# Reviewing a minibinder against an autotransporter adhesin GIN domain

The starting design is a 92-residue minibinder that meets its target, an auto-transporter adhesin head GIN domain-containing protein, with two helices, a loop and a strand. All structures and binding effects here are computed, not measured in a laboratory.

Target sequence: MLCIKGGASMTICNDTLHCGSDFTRQYIIEGEHDFTGATAVMKIRTKNDVALVSAACSVAKNVVTAKIPGNVSLAISRRYQSARYDVFIQKPDEYSYKIIMGDMQIVQEESLH

Starting binder: SIFDYITIPELVELLLNILEKAVEEGTKEAISEALNIVSELTYAYYKALPDKQEEFIDKYEKVNKERFGDLFPFYYIRVLELDKDGNVIGAN

Predicted complex (target, then binder):
């Protein structure tokens, strides 16, 4: 997975969601930053704005942990094979900041339906 | 592409003016919205003109630092892929 500097205060990384498998990512904010108390949001949508899934996000210091259980992604309609995602982080009383975005390839399962 | 009609200095100026107007408005909602707009336009630019990416980043970082100091820092993100037991099975 290749990630590049976005030039607009965010990173661009393309990723892949395998439906039916647990999806876990840690988004580590370089530089030993402390985002304790912040909230994070990760959503996956088609380019036509169809909501596919949201990850369960938690923040510990400089790490956002994002999880999508396989039983949740299994419910994504098989017609969808390409999406986009982003992750936002927001400290209390601060701006909401898009830290990462990219394409999300959706790989549908063959054995679990 | 509409990006064929704009130079990198012009695009950077446009993007940073969007941020500057939001800072002048001064609400967290305005700044959050402006940051998202700038991010989406940057992503669209890279998709349309991938060979311009490095030149754009160099210019953006310089002018962003000059205009805003550290108000809008770049956060480089390391991405780890974990299995169900928490073991790292991939990284960027």
């Amino acid at each position: 997975m290749l990630c590049i500097k976005g030039g607009a205060s965010m990173t661009i990384c393309n990723d892949t969601l395998h439906c039916g498998s647990d999806f876990t990512r840690q988004y580590i904010i370089e530089g030993e930053h402390d985002f304790t108390g912040a909230t994070a949001v990760m959503k996956i949508r088609t380019k036509n704005d169809v909501a596919l899934v949201s990850a369960a996000c938690s923040v510990a210091k400089n790490v956002v942990t994002a999880k999508i259980p396989g039983n949740v992604s299994l419910a994504i309609s098989r017609r969808y094979q390409s999406a986009r995602y982003d992750v936002f982080i927001q400290k209390p009383d601060e701006y909401s900041y898009k830290i990462i975005m990219g394409d999300m390839q959706i790989v549908q399962e063959e054995s679990l339906h | 592409s509409i990006f064929d009609y704009i130079t990198i200095p012009e695009l950077v100026e446009l993007l940073l003016n969007i941020l500057e107007k939001a800072v002048e408005e001064g609400t967290k909602e305005a700044i959050s919205e402006a940051l998202n707009i700038v991010s989406e336009l940057t992503y669209a630019y890279y998709k349309a003109l991938p060979d311009k990416q490095e030149e754009f980043i160099d210019k953006y970082e310089k002018v962003n630092k000059e205009r805003f100091g550290d108000l809008f820092p770049f956060y480089y993100i390391r991405v780890l892929e974990l299995d169900k037991d928490g073991n790292v099975i991939g990284a960027n």

The binder's helix 2 lies across target Ala8, Met10, Ile12 and the stretch from Tyr95 to Asp103, while helix 3 covers target Ile4 to Ala8. The loop at binder positions 72 to 76 leads into a strand that pairs, backbone to backbone, with target Thr24 to Ile28.

Each mutant is made from, and compared with, the best binder so far, called the baseline.

## 1. Position 82

The leucine 82 to valine mutant is predicted to bind about as strongly as the starting design, which remains the baseline. Binder Leu82, on the strand, packs against target Thr24 and Gln26 and makes a backbone hydrogen bond with Thr24. Valine loses the bond but keeps the packing, so a smaller nonpolar side chain seems sufficient.

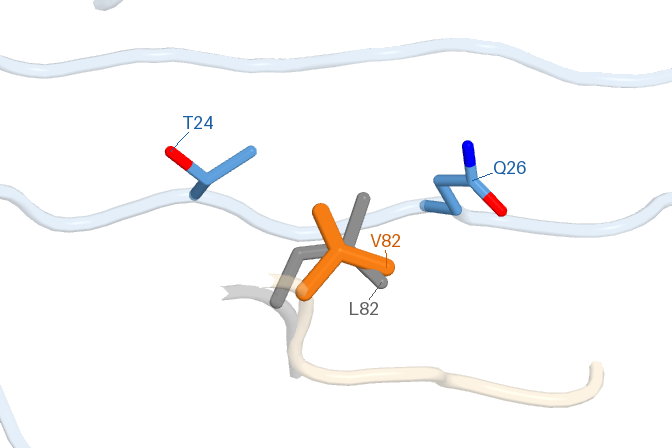
Binder leucine 82 to valine beside target Thr24 and Gln26, with the old side chain gray, the new one orange and target residues blue. In every panel, a dashed line is a polar contact in that particular model; the text counts only contacts that most of the models share.

## 2. Positions 39, 56 and 82

With serine 39 to threonine, phenylalanine 56 to isoleucine and leucine 82 to isoleucine, the binder is predicted to bind less tightly, and the mutations are dropped. On helix 2, Thr39 keeps serine's contact with target Met10 and adds Ser9 and Met101. Binder position 56 has no stable target contact either way, and Ile82 preserves leucine's contacts. Binder Tyr43 loses touch with target Arg84 and Gly102, which may matter, but no single mutation can be blamed.

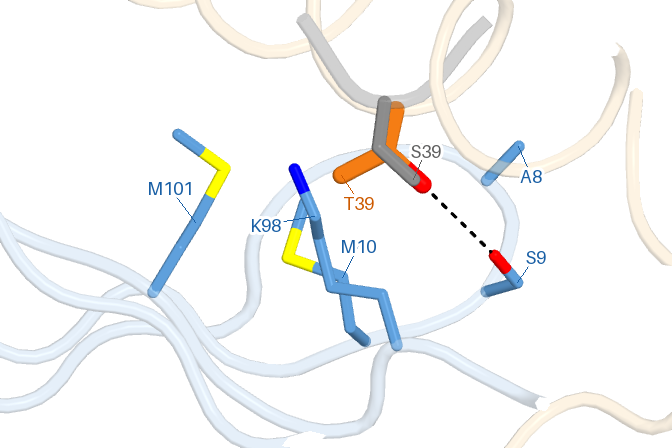
Binder serine 39 to threonine, with target Ser9, Met10 and Met101.

## 3. Positions 43, 75 and 76

Together, tyrosine 43 to phenylalanine, tyrosine 75 to glutamate and tyrosine 76 to phenylalanine strengthen the predicted interaction, and this mutant becomes the baseline. On helix 2, Phe43 gives up tyrosine's hydrogen bonds to target Asp103 but keeps its ring against Ile12, Arg84, Met101 and Gly102. In the loop, Phe76 retains the backbone pairing with target Glu30 and adds packing on Cys3, Ile4, Lys5 and Thr11. Binder Glu75 keeps only target His33, losing Thr11, Ile29, Phe35 and Tyr97. The gain belongs to the set and may conceal a cost.

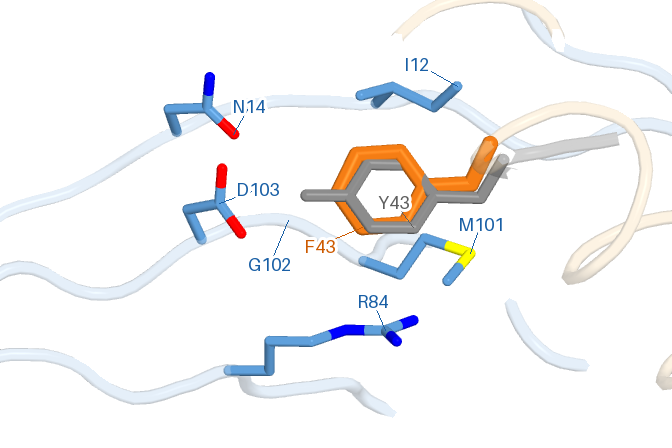
Binder tyrosine 43 to phenylalanine, with target Ile12, Arg84, Met101 and Asp103.

## 4. Position 47

The lysine 47 to arginine mutant is a weaker predicted binder than the baseline and is set aside. Both helix 2 side chains form a salt bridge with target Asp103, but arginine also brings its positive charge near target Arg84, which binder Phe43 stops touching. Repulsion plausibly explains the loss.

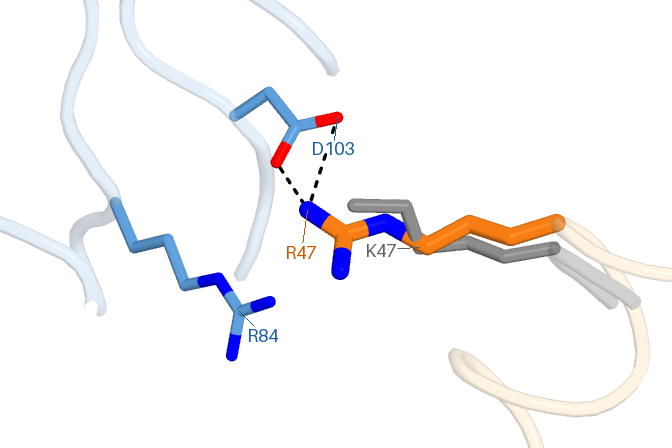
Binder lysine 47 to arginine, with target Arg84 and Asp103.

## 5. Positions 40, 75 and 82

With glutamate 40 to glutamine, glutamate 75 to aspartate and leucine 82 to tryptophan, the binder is expected to bind far less tightly, so the baseline stands. Neutral Gln40 on helix 2 forfeits glutamate's salt bridges to target Arg84 and Lys98. Binder Asp75 adds packing on target Ile29 and a hydrogen bond to His33, while Trp82 adds one to target Gln26. The lost charge pairing is a likely cause, though it is not isolated.

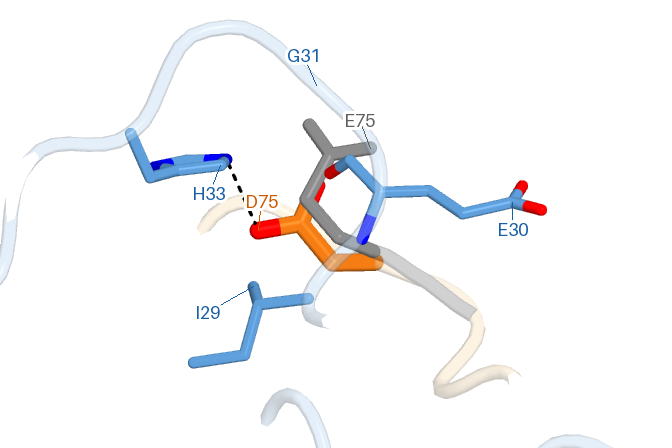
Binder glutamate 75 to aspartate, with target Ile29 and His33.

## 6. Positions 35, 40 and 47

Combining leucine 35 to isoleucine, glutamate 40 to leucine and lysine 47 to arginine greatly weakens the modelled interaction, and none is kept. On helix 2, Ile35 trades target Ala8 and Tyr95 for Tyr97. Binder Leu40 cannot form salt bridges and only grazes target Met101, while Arg47 again sits near target Arg84. This drop exceeds that of the arginine alone, suggesting a further cost at position 35, 40 or both.

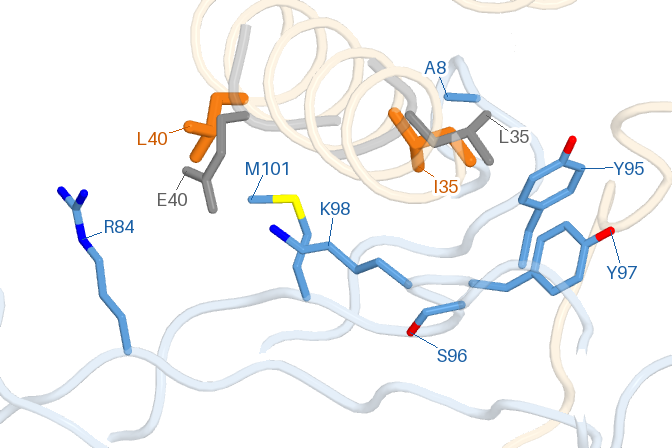
Binder leucine 35 to isoleucine and glutamate 40 to leucine, with target Ala8, Arg84, Tyr95, Tyr97 and Lys98.

## 7. Position 32

The serine 32 to leucine mutant is computed to be a much weaker binder and is discarded. Binder Ser32, on helix 2, hydrogen-bonds to the backbone of target Ser96, whereas leucine can only rest against that residue. Binder Lys28 and Ile31 also lose target Tyr95, as though the extra bulk pushes this end of the helix away.

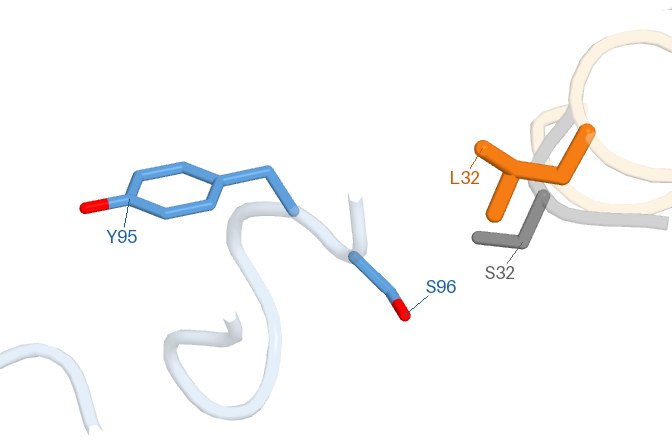
Binder serine 32 to leucine, with target Tyr95 and Ser96.

## 8. Position 32

With serine 32 to valine, predicted binding is far weaker, and serine stays. The mutant has no reliable bound arrangement, so its contacts cannot be read. Valine, like leucine, is larger than serine and lacks its hydroxyl, and either difference could be responsible.

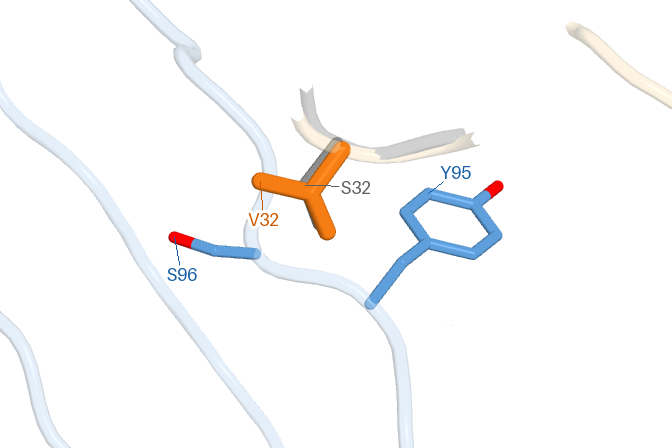
Binder serine 32 to valine, laid onto the baseline's pose, with target Tyr95 and Ser96.

## 9. Position 75

Glutamate 75 to lysine strengthens the predicted interaction and gives a new baseline. Where glutamate touches only target His33, lysine also packs on Ile29, Phe35 and Tyr97, as the original tyrosine does. Its long hydrocarbon stem probably suits this largely nonpolar patch better than a short acid. Binder Ser32 also gains another hydrogen bond to target Ser96.

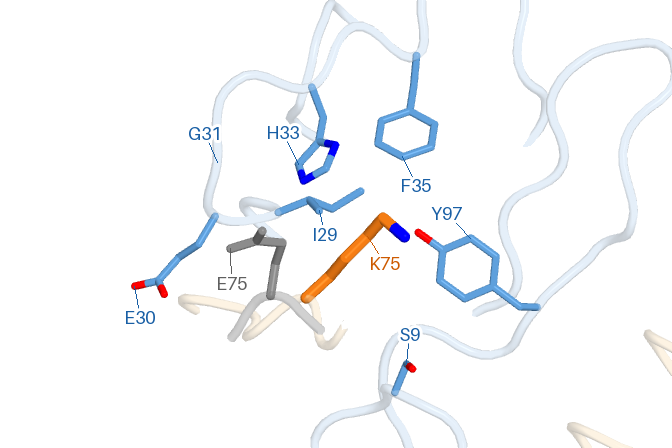
Binder glutamate 75 to lysine, with target Ile29, His33, Phe35 and Tyr97.

## 10. Position 82

The leucine 82 to serine mutant is a far weaker binder in the predictions and is not carried forward. Serine only brushes target Thr24, losing leucine's backbone hydrogen bond and its packing on Thr24 and Gln26. Since valine loses that bond at no evident cost, the missing nonpolar packing is the likelier explanation.

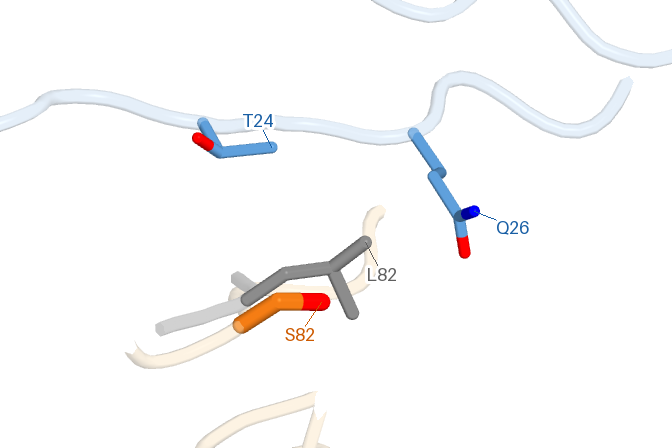
Binder leucine 82 to serine, with target Thr24 and Gln26.

## 11. Position 74

With phenylalanine 74 to glutamine, the binder is predicted to bind more tightly, and the baseline takes the mutation. In the loop, phenylalanine packs on target Lys5 and Ser9. Glutamine keeps Lys5 and hydrogen-bonds to the backbone of target Gly6, a polar partner that an amide probably serves better than a ring. Binder Leu35 and Lys75 also make new contacts with target Tyr97, although binder Phe72 loses a backbone bond to target Ser9.

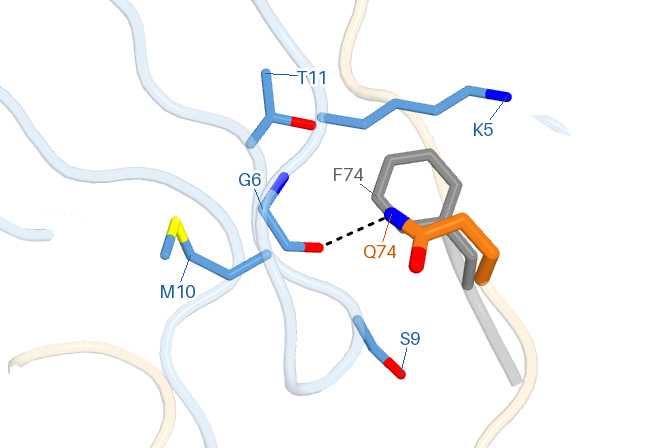
Binder phenylalanine 74 to glutamine, with target Lys5, Gly6 and Ser9.

## 12. Positions 28, 61 and 81

Lysine 28 to serine, glutamate 61 to aspartate and glutamate 81 to arginine together sharply weaken the computed interaction, and all are dropped. Ser28 on helix 2 keeps target Tyr95 but loses Glu94. The shorter Asp61 on helix 3 loses the salt bridge to target Lys5. On the strand, Arg81 replaces a salt bridge to target Arg25 with a like-charge encounter. Any of these could contribute.

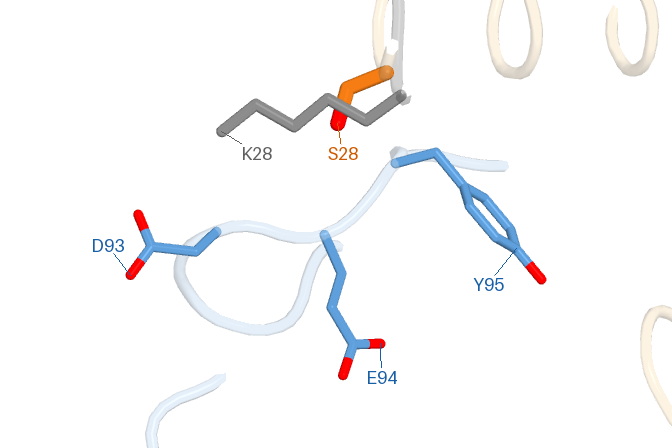
Binder lysine 28 to serine, with target Glu94 and Tyr95.

## 13. Position 76

The phenylalanine 76 to aspartate mutant is about equal to the baseline in predicted binding, so phenylalanine stays. Aspartate keeps the backbone pairing with target Glu30 and exchanges the ring's packing on Cys3, Ile4, Lys5 and Thr11 for a salt bridge to Lys5. That charge pair may offset the lost packing.

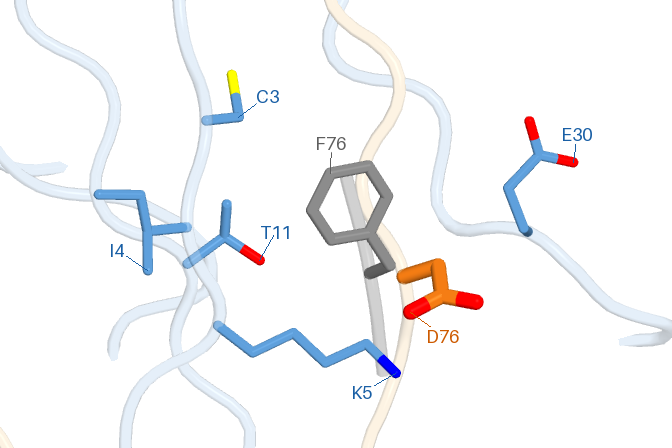
Binder phenylalanine 76 to aspartate, with target Cys3, Lys5, Thr11 and Glu30.

## 14. Position 72

With phenylalanine 72 to lysine, the binder is expected to bind far less tightly, and the baseline is unchanged. Phe72, in the binder's loop, packs on target Tyr95, while lysine finds no lasting partner. The binder shifts on the target, and its Lys28 and Ile31 also leave target Tyr95. The ring may help hold this whole cluster together.

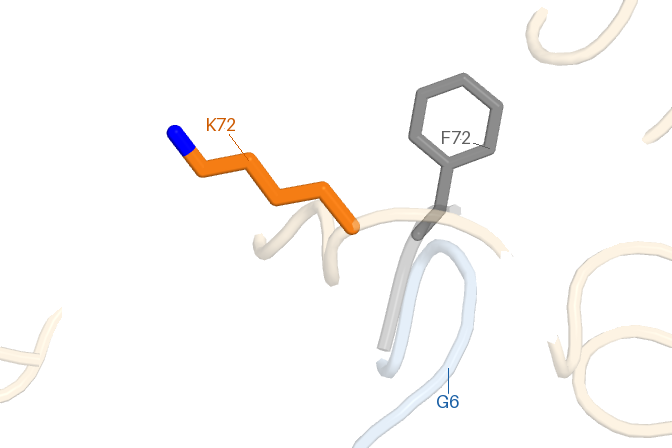
Binder phenylalanine 72 to lysine, with the old binder laid onto the new pose, near target Gly6.

## 15. Position 39

Serine 39 to glutamate greatly weakens the predicted interaction and is not kept. Serine sits against target Met10, whereas glutamate forms a salt bridge with target Lys98 instead. Binder Lys28 and Ile31 again lose target Tyr95. A long, charged side chain seems to unseat helix 2, outweighing the new pairing.

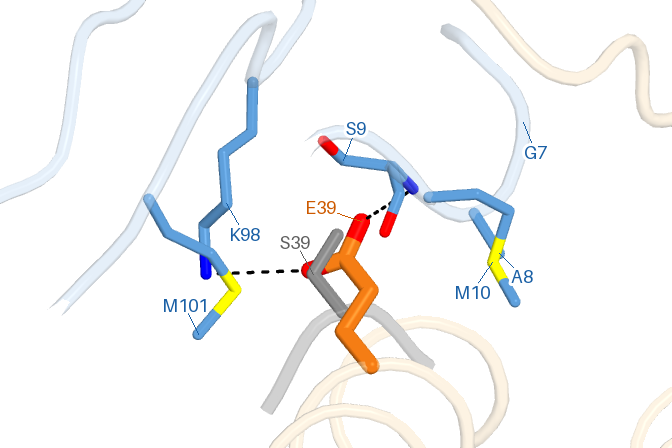
Binder serine 39 to glutamate, with target Met10 and Lys98.

## 16. Position 43

The phenylalanine 43 to alanine mutant is modelled as a far weaker binder and is discarded. Alanine retains target Met101 but loses Ile12, Arg84 and Gly102, and binder Lys47 loses its salt bridge to target Asp103. A ring, whether tyrosine's or phenylalanine's, appears to fill space that a methyl group cannot.

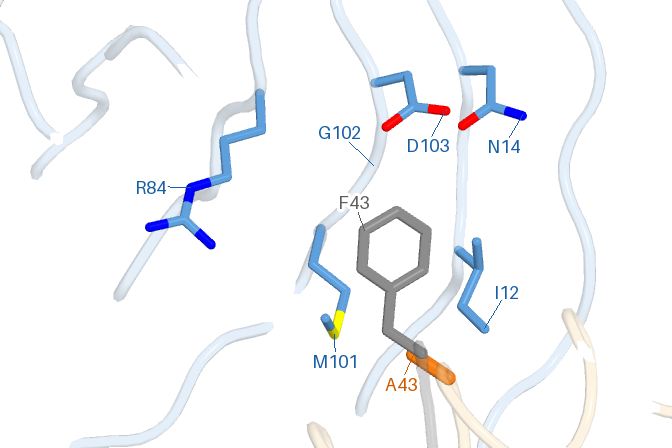
Binder phenylalanine 43 to alanine, with target Ile12, Arg84, Met101 and Gly102.

## The resulting design

The best design is mutant 11, which differs from the start by tyrosine 43 to phenylalanine, phenylalanine 74 to glutamine, tyrosine 75 to lysine and tyrosine 76 to phenylalanine. It is predicted to bind far better than the starting design, with a confidently modelled interface.

Final binder: SIFDYITIPELVELLLNILEKAVEEGTKEAISEALNIVSELTFAYYKALPDKQEEFIDKYEKVNKERFGDLFPQKFIRVLELDKDGNVIGAN

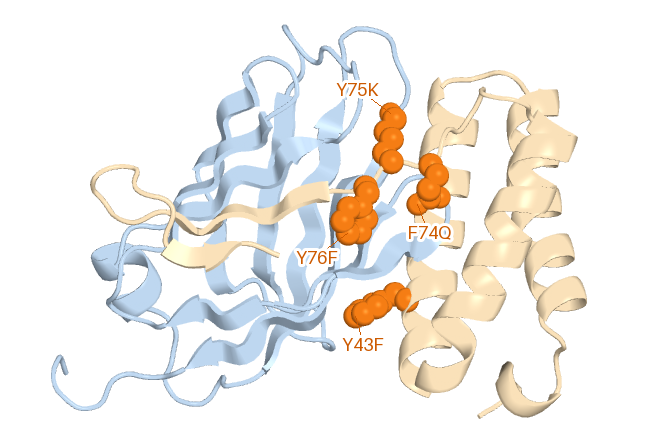
The whole final complex, with the target pale blue, the binder pale orange and the side chains that differ from the start as orange spheres.

## What this target wants

Along helix 2, the predictions favor serine at binder position 32 for the backbone of target Ser96, a small residue at 39 against target Met10, and an aromatic ring at 43 over target Ile12 and Met101. Lysine is preferred to arginine at binder position 47, opposite target Asp103. The binder's acids at 40, 61 and 81 meet positive target side chains and look worth keeping, though each is changed only alongside other mutations.

In the binder's loop, the predictions favor phenylalanine at 72 against target Tyr95, glutamine at 74 for the backbone of target Gly6, and lysine over glutamate at 75. Position 76 accepts either phenylalanine or aspartate. The strand does best keeping a nonpolar residue such as leucine or valine at 82.

The changes to avoid, on these predictions, are larger nonpolar side chains at binder position 32, a long acid at 39, loss of the ring at 43 or 72, serine at 82, and positive charge crowding target Arg84.